The target was a halobacterial output domain-containing protein from Halobacteria, and the sequence used may represent just one domain of it.

Target sequence: MTFNRETGTYWAEFDGCALQPAVAVVYAVAEASQTDPLSLPPLQSVLDAEALNALVETNKNSQSQTDITVSFEYADHHVVLKEHGRIVITPPSAENR

The site lay along a helical stretch from Gln44 to Asn59 and a neighbouring strand from Ile68 to Ser71. It mixed hydrophobic residues, including Leu47, Leu52, Leu55 and Val70, with the acidic Asp48, Glu50 and Glu57. The binder was a nanobody of 126 residues, numbered here sequentially rather than by an antibody scheme.

Starting nanobody: QVQLVESGGGLVQAGGSLRLSCAASGRTFGVLAMGWFRQAPGKEREIVGAISRRGGTTYYADSVRGRVTISRDYAQNTVYLQMNSLKPEDTAVYYCAAIARRPGSSPLTGDYLVYWGQGTQVTVSS

A model of the two together, with the target as the first chain:
Amino acid sequence: MTFNRETGTYWAEFDGCALQPAVAVVYAVAEASQTDPLSLPPLQSVLDAEALNALVETNKNSQSQTDITVSFEYADHHVVLKEHGRIVITPPSAENR
Amino acid sequence: QVQLVESGGGLVQAGGSLRLSCAASGRTFGVLAMGWFRQAPGKEREIVGAISRRGGTTYYADSVRGRVTISRDYAQNTVYLQMNSLKPEDTAVYYCAAIARRPGSSPLTGDYLVYWGQGTQVTVSS
Repeated sequence: MTFNRETGTYWAEFDGCALQPAVAVVYAVAEASQTDPLSLPPLQSVLDAEALNALVETNKNSQSQTDITVSFEYADHHVVLKEHGRIVITPPSAENR
Repeated sequence: QVQLVESGGGLVQAGGSLRLSCAASGRTFGVLAMGWFRQAPGKEREIVGAISRRGGTTYYADSVRGRVTISRDYAQNTVYLQMNSLKPEDTAVYYCAAIARRPGSSPLTGDYLVYWGQGTQVTVSS
């Protein structure tokens, strides 16, 4: 996982053959926030994780010229799931230091 | 095992709006999401967007984000695609799709099937 100082975001990649997208999102947010994945809220509490996995796998097999990009809020982070197993995470604002 | 019937296609002027409907029947309890794909002449079929069965979460392709809305009725047997600010490049055959887990597979394997409707033509004139 790499931090991009120009955008203030964390960048991660995962192997879609070894890991389902919903699981990869949980691990990426845990790493970005430096917490135990088991201490994060269940992803199912904010979205349908199985539907997310199904959609991502179906899009990979459609021969589409347009990449689907999925974005959502999870554990106070903005998450963007991109093609080829890429995840971009924007951490919460430090408004009240 | 899932049958899908699209309706609502037609001819519309650029800048106009159109609403597509998709009615699902058959063995729908394995369906995880329903959505819309489109195929323009000479191009490959591409996703437009989808709505999950649980929780009603919507997903959209970047090319249509902000111009389309996917919704369902409360009986969960019909999905709608509202398209606004239509452009000539939106001209395509629009297919309803239902995405389901392959019978006998595990959620952990990621083995899915897609059921397709027959398609409905949308033509956007300049």

All structures and outcomes below were computed, and none reflects a measured affinity.

In the starting model, Leu32 of the binder's first antigen-binding loop, CDR1, lay against the target's Glu50. In CDR2, Ala50 met the target's Leu55, Ser52 met Asp48, Thr57 met Leu47, and Tyr59 covered Leu52, Leu55 and Val70. CDR3 lined the helix and also reached the target's Gln20, while framework Ile47 touched the target's Ile68. Each round modified the incumbent, meaning the best design so far, and was judged against it.

The first round changed the binder's threonine 109 to arginine and tyrosine 112 to phenylalanine, and the calculation disfavored the pair. Within CDR3, Thr109 had only grazed the target's Gln20, whereas Tyr112 had rested on its Asn53, Ala54 and Glu57. The variant could not be placed reliably, so its new contacts were unknown. Either the missing hydroxyl or the added bulky cation could have been responsible.

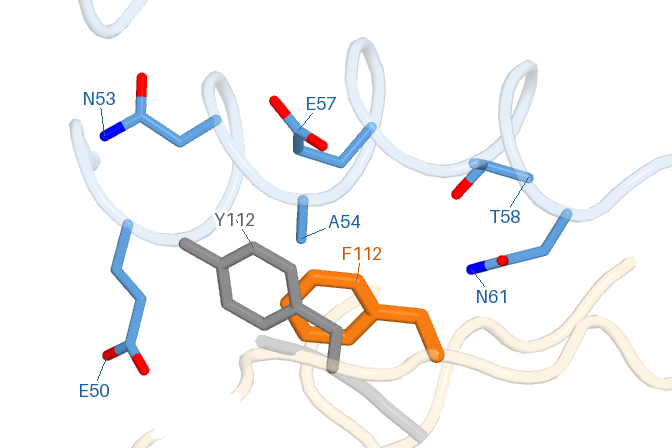
Tyrosine 112 to phenylalanine near target Asn53, Ala54 and Glu57, with the old side chain gray, the new one orange and target residues blue. Dashes in these pictures mark polar contacts in a single prediction; only those that persist from model to model count as bonds in the text.

Serine 52 to lysine and tyrosine 59 to aspartate, both in CDR2, came next and were disfavored. A lysine might have seemed a natural partner for the target's Asp48, which Ser52 had touched, but no dependable complex emerged. Aspartate would have brought a charge to the hydrophobic patch under Tyr59, a plausible penalty that could not be separated from the lysine's effect.

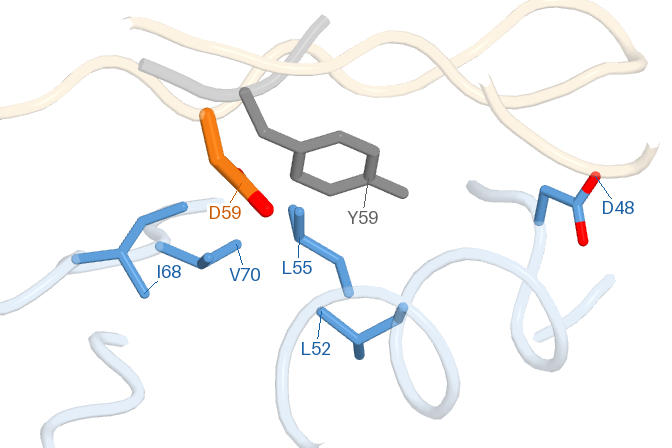
Tyrosine 59 to aspartate, overlaid on the earlier pose, beside target Leu52, Leu55 and Val70.

Round three took alanine 33 to phenylalanine, which the calculation disfavored. This CDR1 alanine had made only glancing contact with the target's Ala51, and with the ring in its place the binding mode became uncertain. There may have been too little room for so large a group.

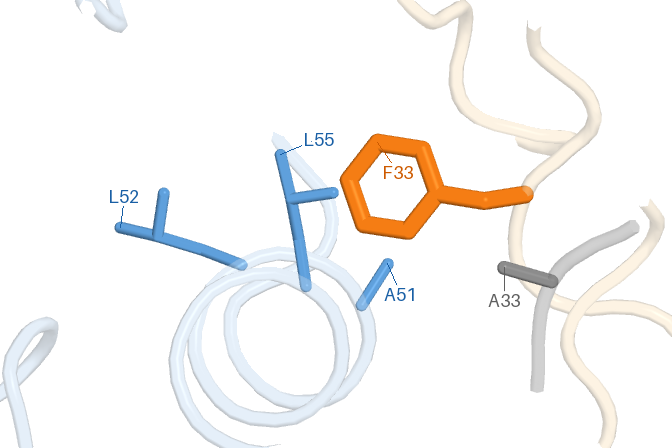
Alanine 33 to phenylalanine, with target Ala51, Leu52 and Leu55.

In CDR3, isoleucine 99 to serine together with valine 114 to histidine was disfavored. Ile99 had lain against the target's Ala54 and Leu55, and Val114 against Thr58. The variant had no trustworthy placement. Both substitutions made hydrophobic contact residues more polar, which probably suited this face of the helix poorly.

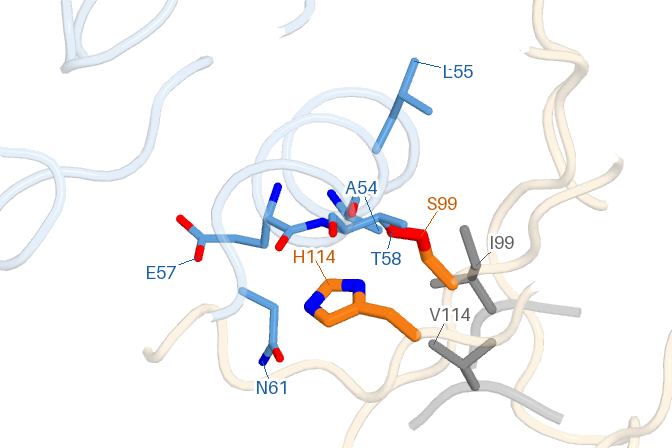
Isoleucine 99 to serine and valine 114 to histidine, facing target Ala54, Leu55 and Thr58.

The fifth round tried leucine 32 to phenylalanine, and the calculation favored the incumbent over it. Leu32 had leaned on the target's Glu50, but no firm contacts could be assigned to its replacement. Since both side chains are hydrophobic, the size or rigidity of the ring was the likelier difficulty.

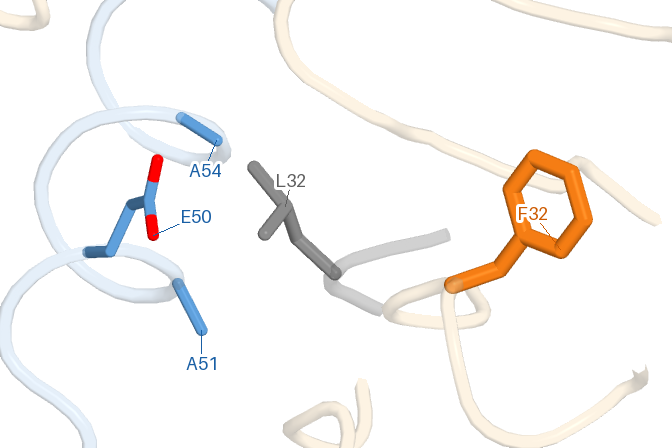
Leucine 32 to phenylalanine, superimposed on the earlier pose, near target Glu50, Ala51 and Ala54.

Arginine 101 to threonine was then combined with tyrosine 112 to isoleucine, and the result was disfavored. Arg101 in CDR3 had formed a salt bridge with the target's Glu50, which a short, neutral threonine cannot do. Isoleucine also removed the flat ring that had lain along the helix. The model gave no clear arrangement, and either loss might have mattered.

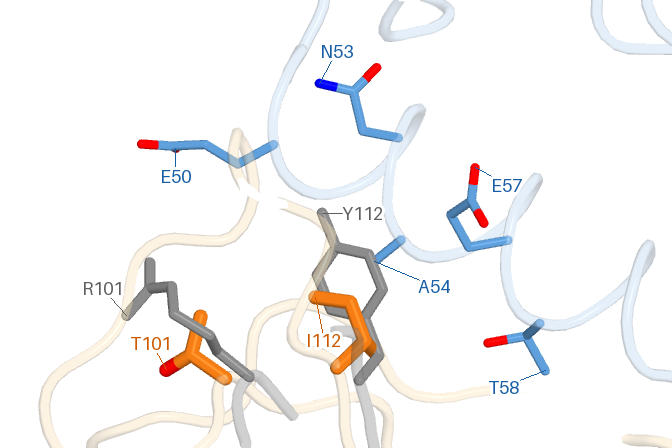
Arginine 101 to threonine and tyrosine 112 to isoleucine, with target Glu50, Ala54 and Glu57.

Round seven made a single substitution, tyrosine 112 to aspartate, which was disfavored by the calculation. The tyrosine's contacts with the target's Asn53, Ala54 and Glu57 gave way to an unresolved interface. Aspartate offered much less packing surface and may also have been repelled by the acidic helix.

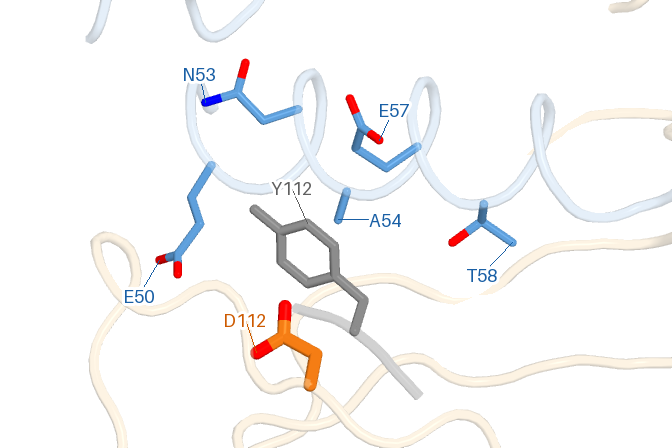
Tyrosine 112 to aspartate, laid over the earlier pose, beside target Asn53, Ala54 and Glu57.

Serine 52 to lysine returned alongside leucine 108 to phenylalanine, and the calculation disfavored this combination. Ser52 had sat against the target's Asp48, and the backbone of Leu108 had hydrogen-bonded to its Gln20. Neither new residue could be located with confidence. Lys52 had now appeared in two disfavored variants, suggesting crowding, although it was never tested alone.

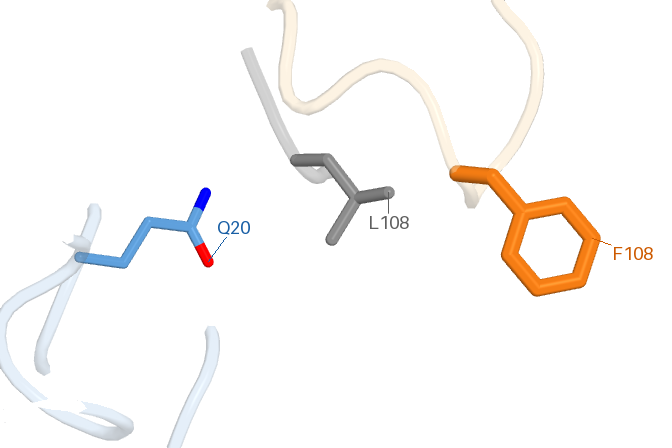
Leucine 108 to phenylalanine, overlaid on the earlier pose, with target Gln20.

Round nine paired leucine 108 to tyrosine with threonine 109 to asparagine and came out about level, so the incumbent stayed. Tyr108 merely brushed the target's Gln20, without the former backbone hydrogen bond, and Asn109 kept no consistent contact where threonine had made a faint one. This part of CDR3 apparently contributed little.

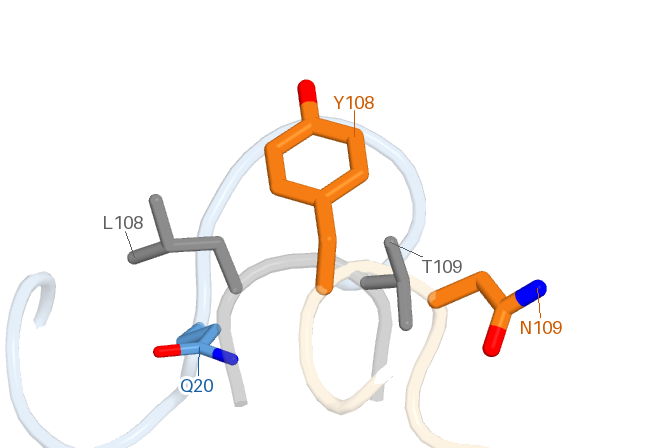
Leucine 108 to tyrosine and threonine 109 to asparagine, near target Gln20.

Leucine 32 to valine with tyrosine 59 to lysine was disfavored in round ten. Valine shortened the side chain that had reached the target's Glu50, while lysine put a charge where tyrosine had covered Leu52, Leu55 and Val70. No convincing complex was found. Charges of both signs had now fared poorly at position 59, as expected over a hydrophobic patch, though each came with a second substitution.

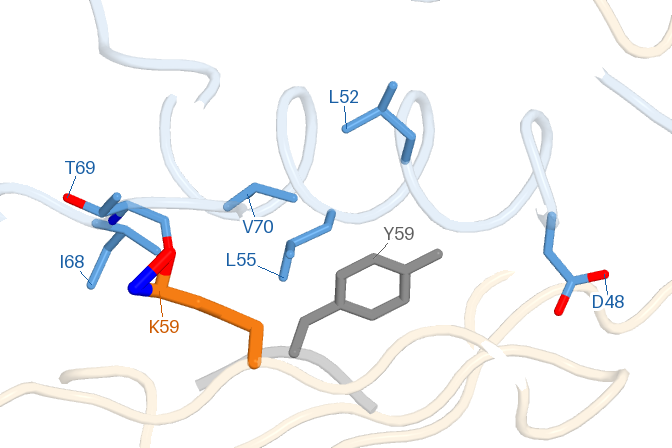
Tyrosine 59 to lysine, facing target Leu52, Leu55 and Val70.

The next round changed threonine 57 to valine in CDR2, and the calculation disfavored it. Thr57 had touched the target's Leu47, so exchanging its hydroxyl for a methyl might have looked helpful, yet the variant's position on the target was uncertain. The contacts did not explain this result.

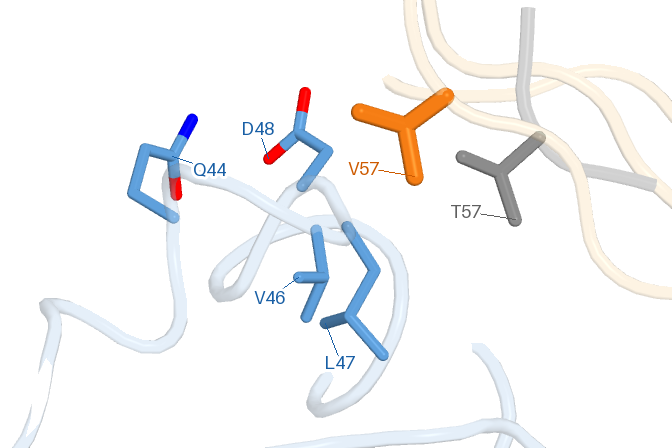
Threonine 57 to valine, with target Val46, Leu47 and Asp48.

Round twelve combined tyrosine 59 to leucine with proline 107 to serine. The pair was favored by the calculation, and both substitutions were carried forward. Leu59 kept the target's Leu55 and Val70 as partners but exchanged Leu52 for Ile68. Ser107 lay against the target's Glu50, whereas the backbone of Pro107 had hydrogen-bonded to Gln20.

The nanobody as a whole also shifted. Its Thr58 and Tyr60 gained backbone-to-backbone hydrogen bonds with the target's Ser71 and Thr69, respectively, and its Ala33 settled against Leu55. In return, the binder's Ile47, Leu108 and Val114 lost their respective interactions with the target's Ile68, Gln20 and Thr58. A smaller hydrophobic residue at position 59 may have let CDR2 approach the target strand closely enough to pair with it, but neither substitution could be credited alone.

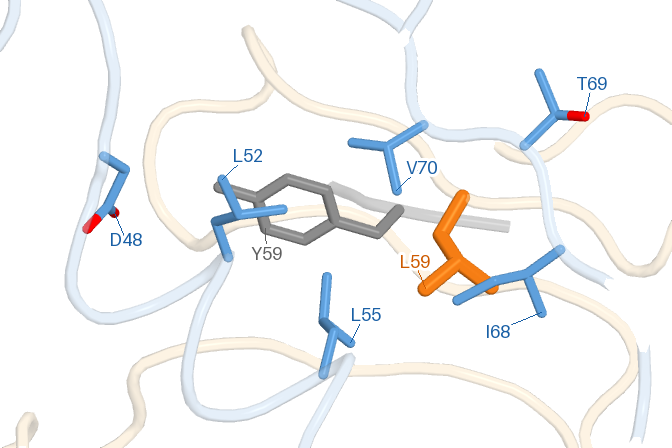
Tyrosine 59 to leucine, among target Leu52, Leu55, Ile68 and Val70.

Threonine 57 to proline followed, was favored, and entered the incumbent. Pro57 retained the contact with the target's Leu47 and added Leu52 and Phe72. Because valine had been disfavored here, hydrophobicity alone seemed an insufficient explanation. Proline's compact ring or its restraint on the backbone may have mattered, although valine had been tried before the nanobody shifted.

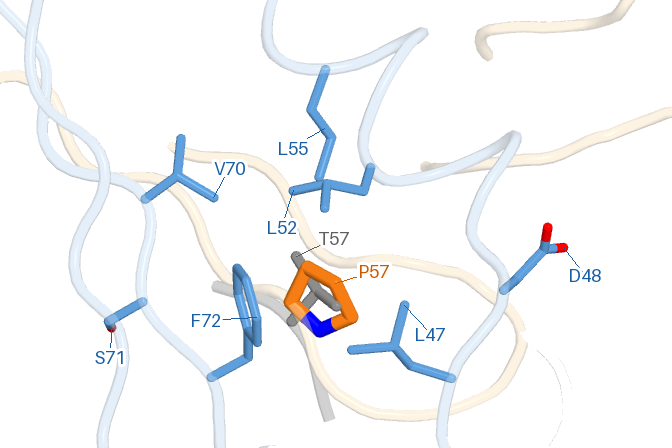
Threonine 57 to proline, beside target Leu47, Leu52 and Phe72.

Round fourteen changed leucine 59 to tyrosine and leucine 108 to tyrosine, which the calculation strongly disfavored. Leu59 had nestled among the target's Leu55, Ile68 and Val70, while Leu108 had scarcely reached Gln20. The variant yielded no reliable structure of the complex. Since Tyr108 had been tolerated in an earlier pair, suspicion fell mainly on the larger ring at position 59.

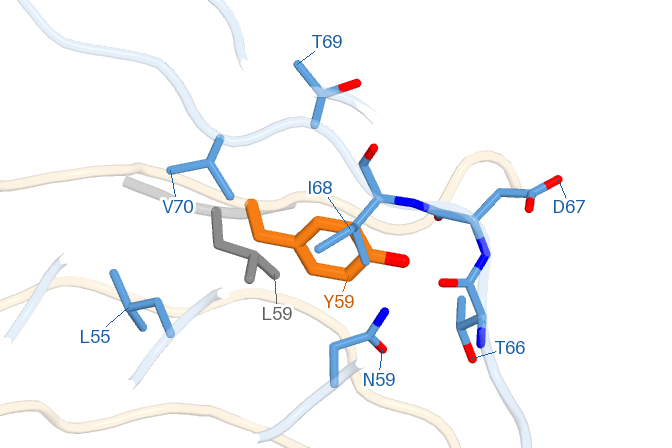
Leucine 59 to tyrosine, superimposed on the earlier pose, with target Leu55, Ile68 and Val70.

Proline 57 to alanine, made together with leucine 59 to tyrosine, was strongly disfavored. Between them, Pro57 and Leu59 had covered the target's hydrophobic surface from Leu47 and Phe72 across to Leu55 and Ile68, and without them the docking became uncertain. This fitted a preference for leucine at position 59, though losing the proline ring could also have contributed.

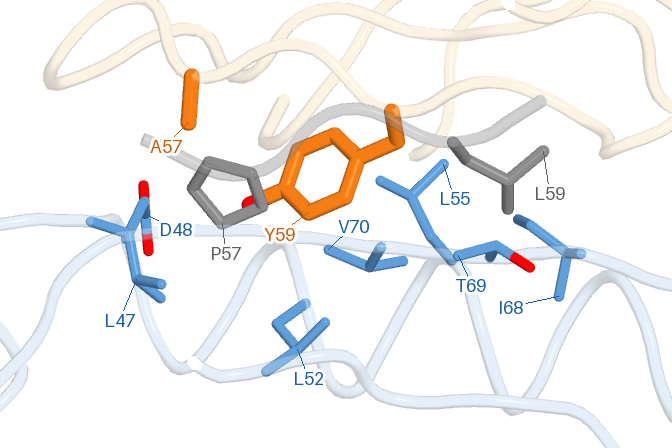
Proline 57 to alanine and leucine 59 to tyrosine, near target Leu47, Leu52, Leu55 and Val70.

In round sixteen the substitution was leucine 32 to tyrosine, and the calculation disfavored it by a wide margin. Leu32 had by then been in contact with the target's Glu50, Ala51 and Ala54, whereas the tyrosine variant had no well-defined interface. As with phenylalanine earlier, an aromatic ring was probably too bulky so close to the helix.

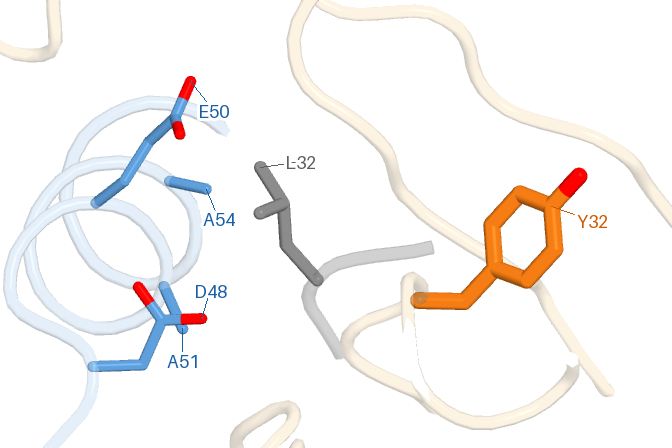
Leucine 32 to tyrosine, laid over the earlier pose, facing target Glu50, Ala51 and Ala54.

Glycine 56 to lysine and arginine 101 to lysine were tried next. They were strongly favored, and both were kept. Gly56 in CDR2 had only skimmed the target's Leu47, Ser71 and Phe72. Lys56 lay against Leu47 and formed a backbone-to-backbone hydrogen bond with Asp48, while Lys101 preserved the salt bridge to Glu50. Nearby, the binder's Arg54 gained hydrogen bonds to the backbone of the target's Gln44 and Leu47, as well as contact with Asp48.

The new interactions clustered around position 56, suggesting that the loop had become better seated, though the two substitutions were not separated. Lysine has a long hydrocarbon stem that can pack against a leucine, and it allows less backbone freedom than glycine, so its value need not have come from charge.

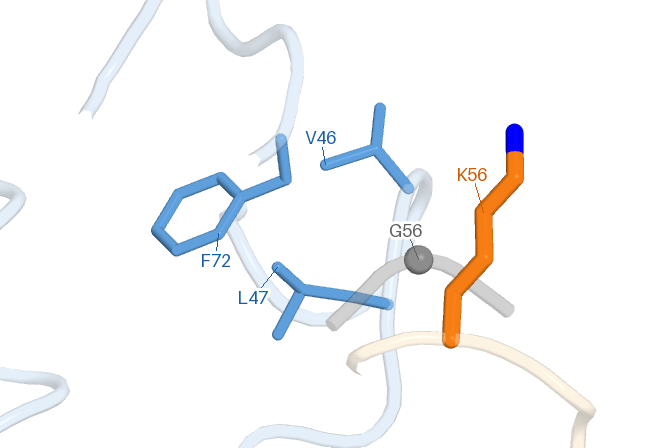
Glycine 56 to lysine, with target Val46, Leu47 and Phe72.

Round eighteen took tyrosine 112 to leucine, which was heavily disfavored by the calculation. Tyr112 had rested on the target's Ala54 and Glu57, and the leucine variant could not be positioned with any assurance. Taken with the earlier replacements, this suggested that the partly polar surface suited tyrosine's combination of a flat ring and a hydroxyl.

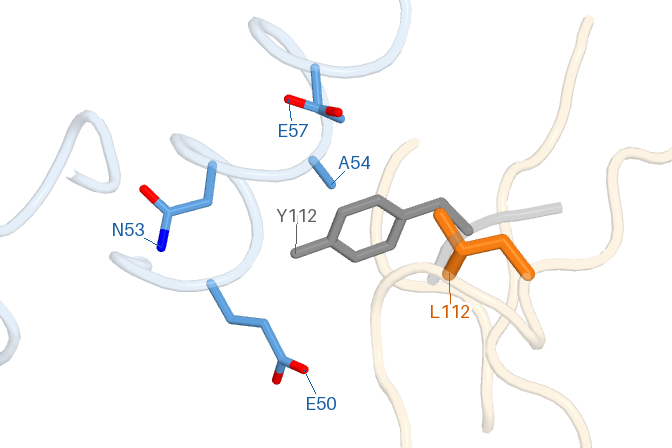
Tyrosine 112 to leucine, overlaid on the earlier pose, near target Ala54 and Glu57.

The best design overall was the incumbent from round seventeen, which carried glycine 56 to lysine, threonine 57 to proline, tyrosine 59 to leucine, arginine 101 to lysine and proline 107 to serine. The calculation favored it greatly over the start, and its interface was predicted with confidence.

Final nanobody: QVQLVESGGGLVQAGGSLRLSCAASGRTFGVLAMGWFRQAPGKEREIVGAISRRGKPTLYADSVRGRVTISRDYAQNTVYLQMNSLKPEDTAVYYCAAIAKRPGSSSLTGDYLVYWGQGTQVTVSS

In its model, Pro57 touched the target's Leu47, Leu52 and Val70, and Ile99 had moved onto the target's Thr58. The framework also took part, with Glu44, Ile47 and Arg65 meeting the target's Gln63, Thr66 and Thr69, respectively. The binder's Asp62 hydrogen-bonded with Asp67 and Thr69 and formed a salt bridge with Lys82. Some like charges remained close together, since binder Asp62 sat near target Glu83 and binder Arg65 near target Lys82.

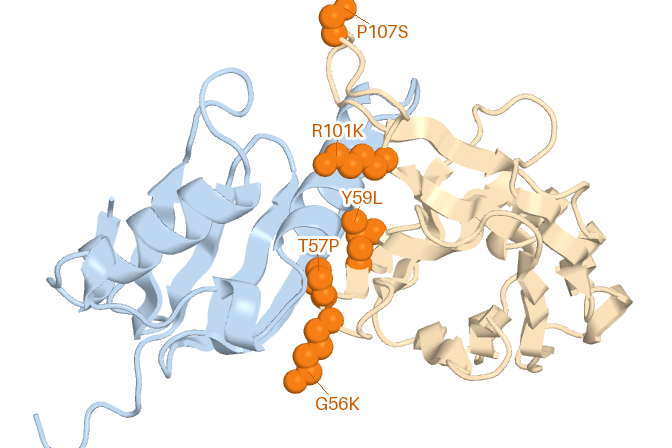
The whole final complex, with the target pale blue, the binder pale orange and the side chains that differ from the start as orange spheres.

For this target, the predictions favored a binder that covered the hydrophobic patch between helix and strand with compact nonpolar side chains, namely proline at position 57 and leucine at 59. Backbone hydrogen bonds flanked that core, from the binder's Lys56 to the target's Asp48 and from Tyr60 to Thr69, with further polar contacts from the binder's Arg54 and Asp62. Facing the helix, the favored design kept leucine at 32, a small residue at 33, hydrophobic isoleucine at 99, tyrosine at 112, and a positive charge at 101 opposite the target's Glu50.

Single substitutions argued against aromatic rings at binder positions 32 and 33, valine at 57 in the starting pose, and aspartate or leucine at 112. With less certainty, because the evidence came from pairs, the predictions also favored avoiding lysine at 52, polar residues at 99 and 114, and either a charge or a return to tyrosine at 59.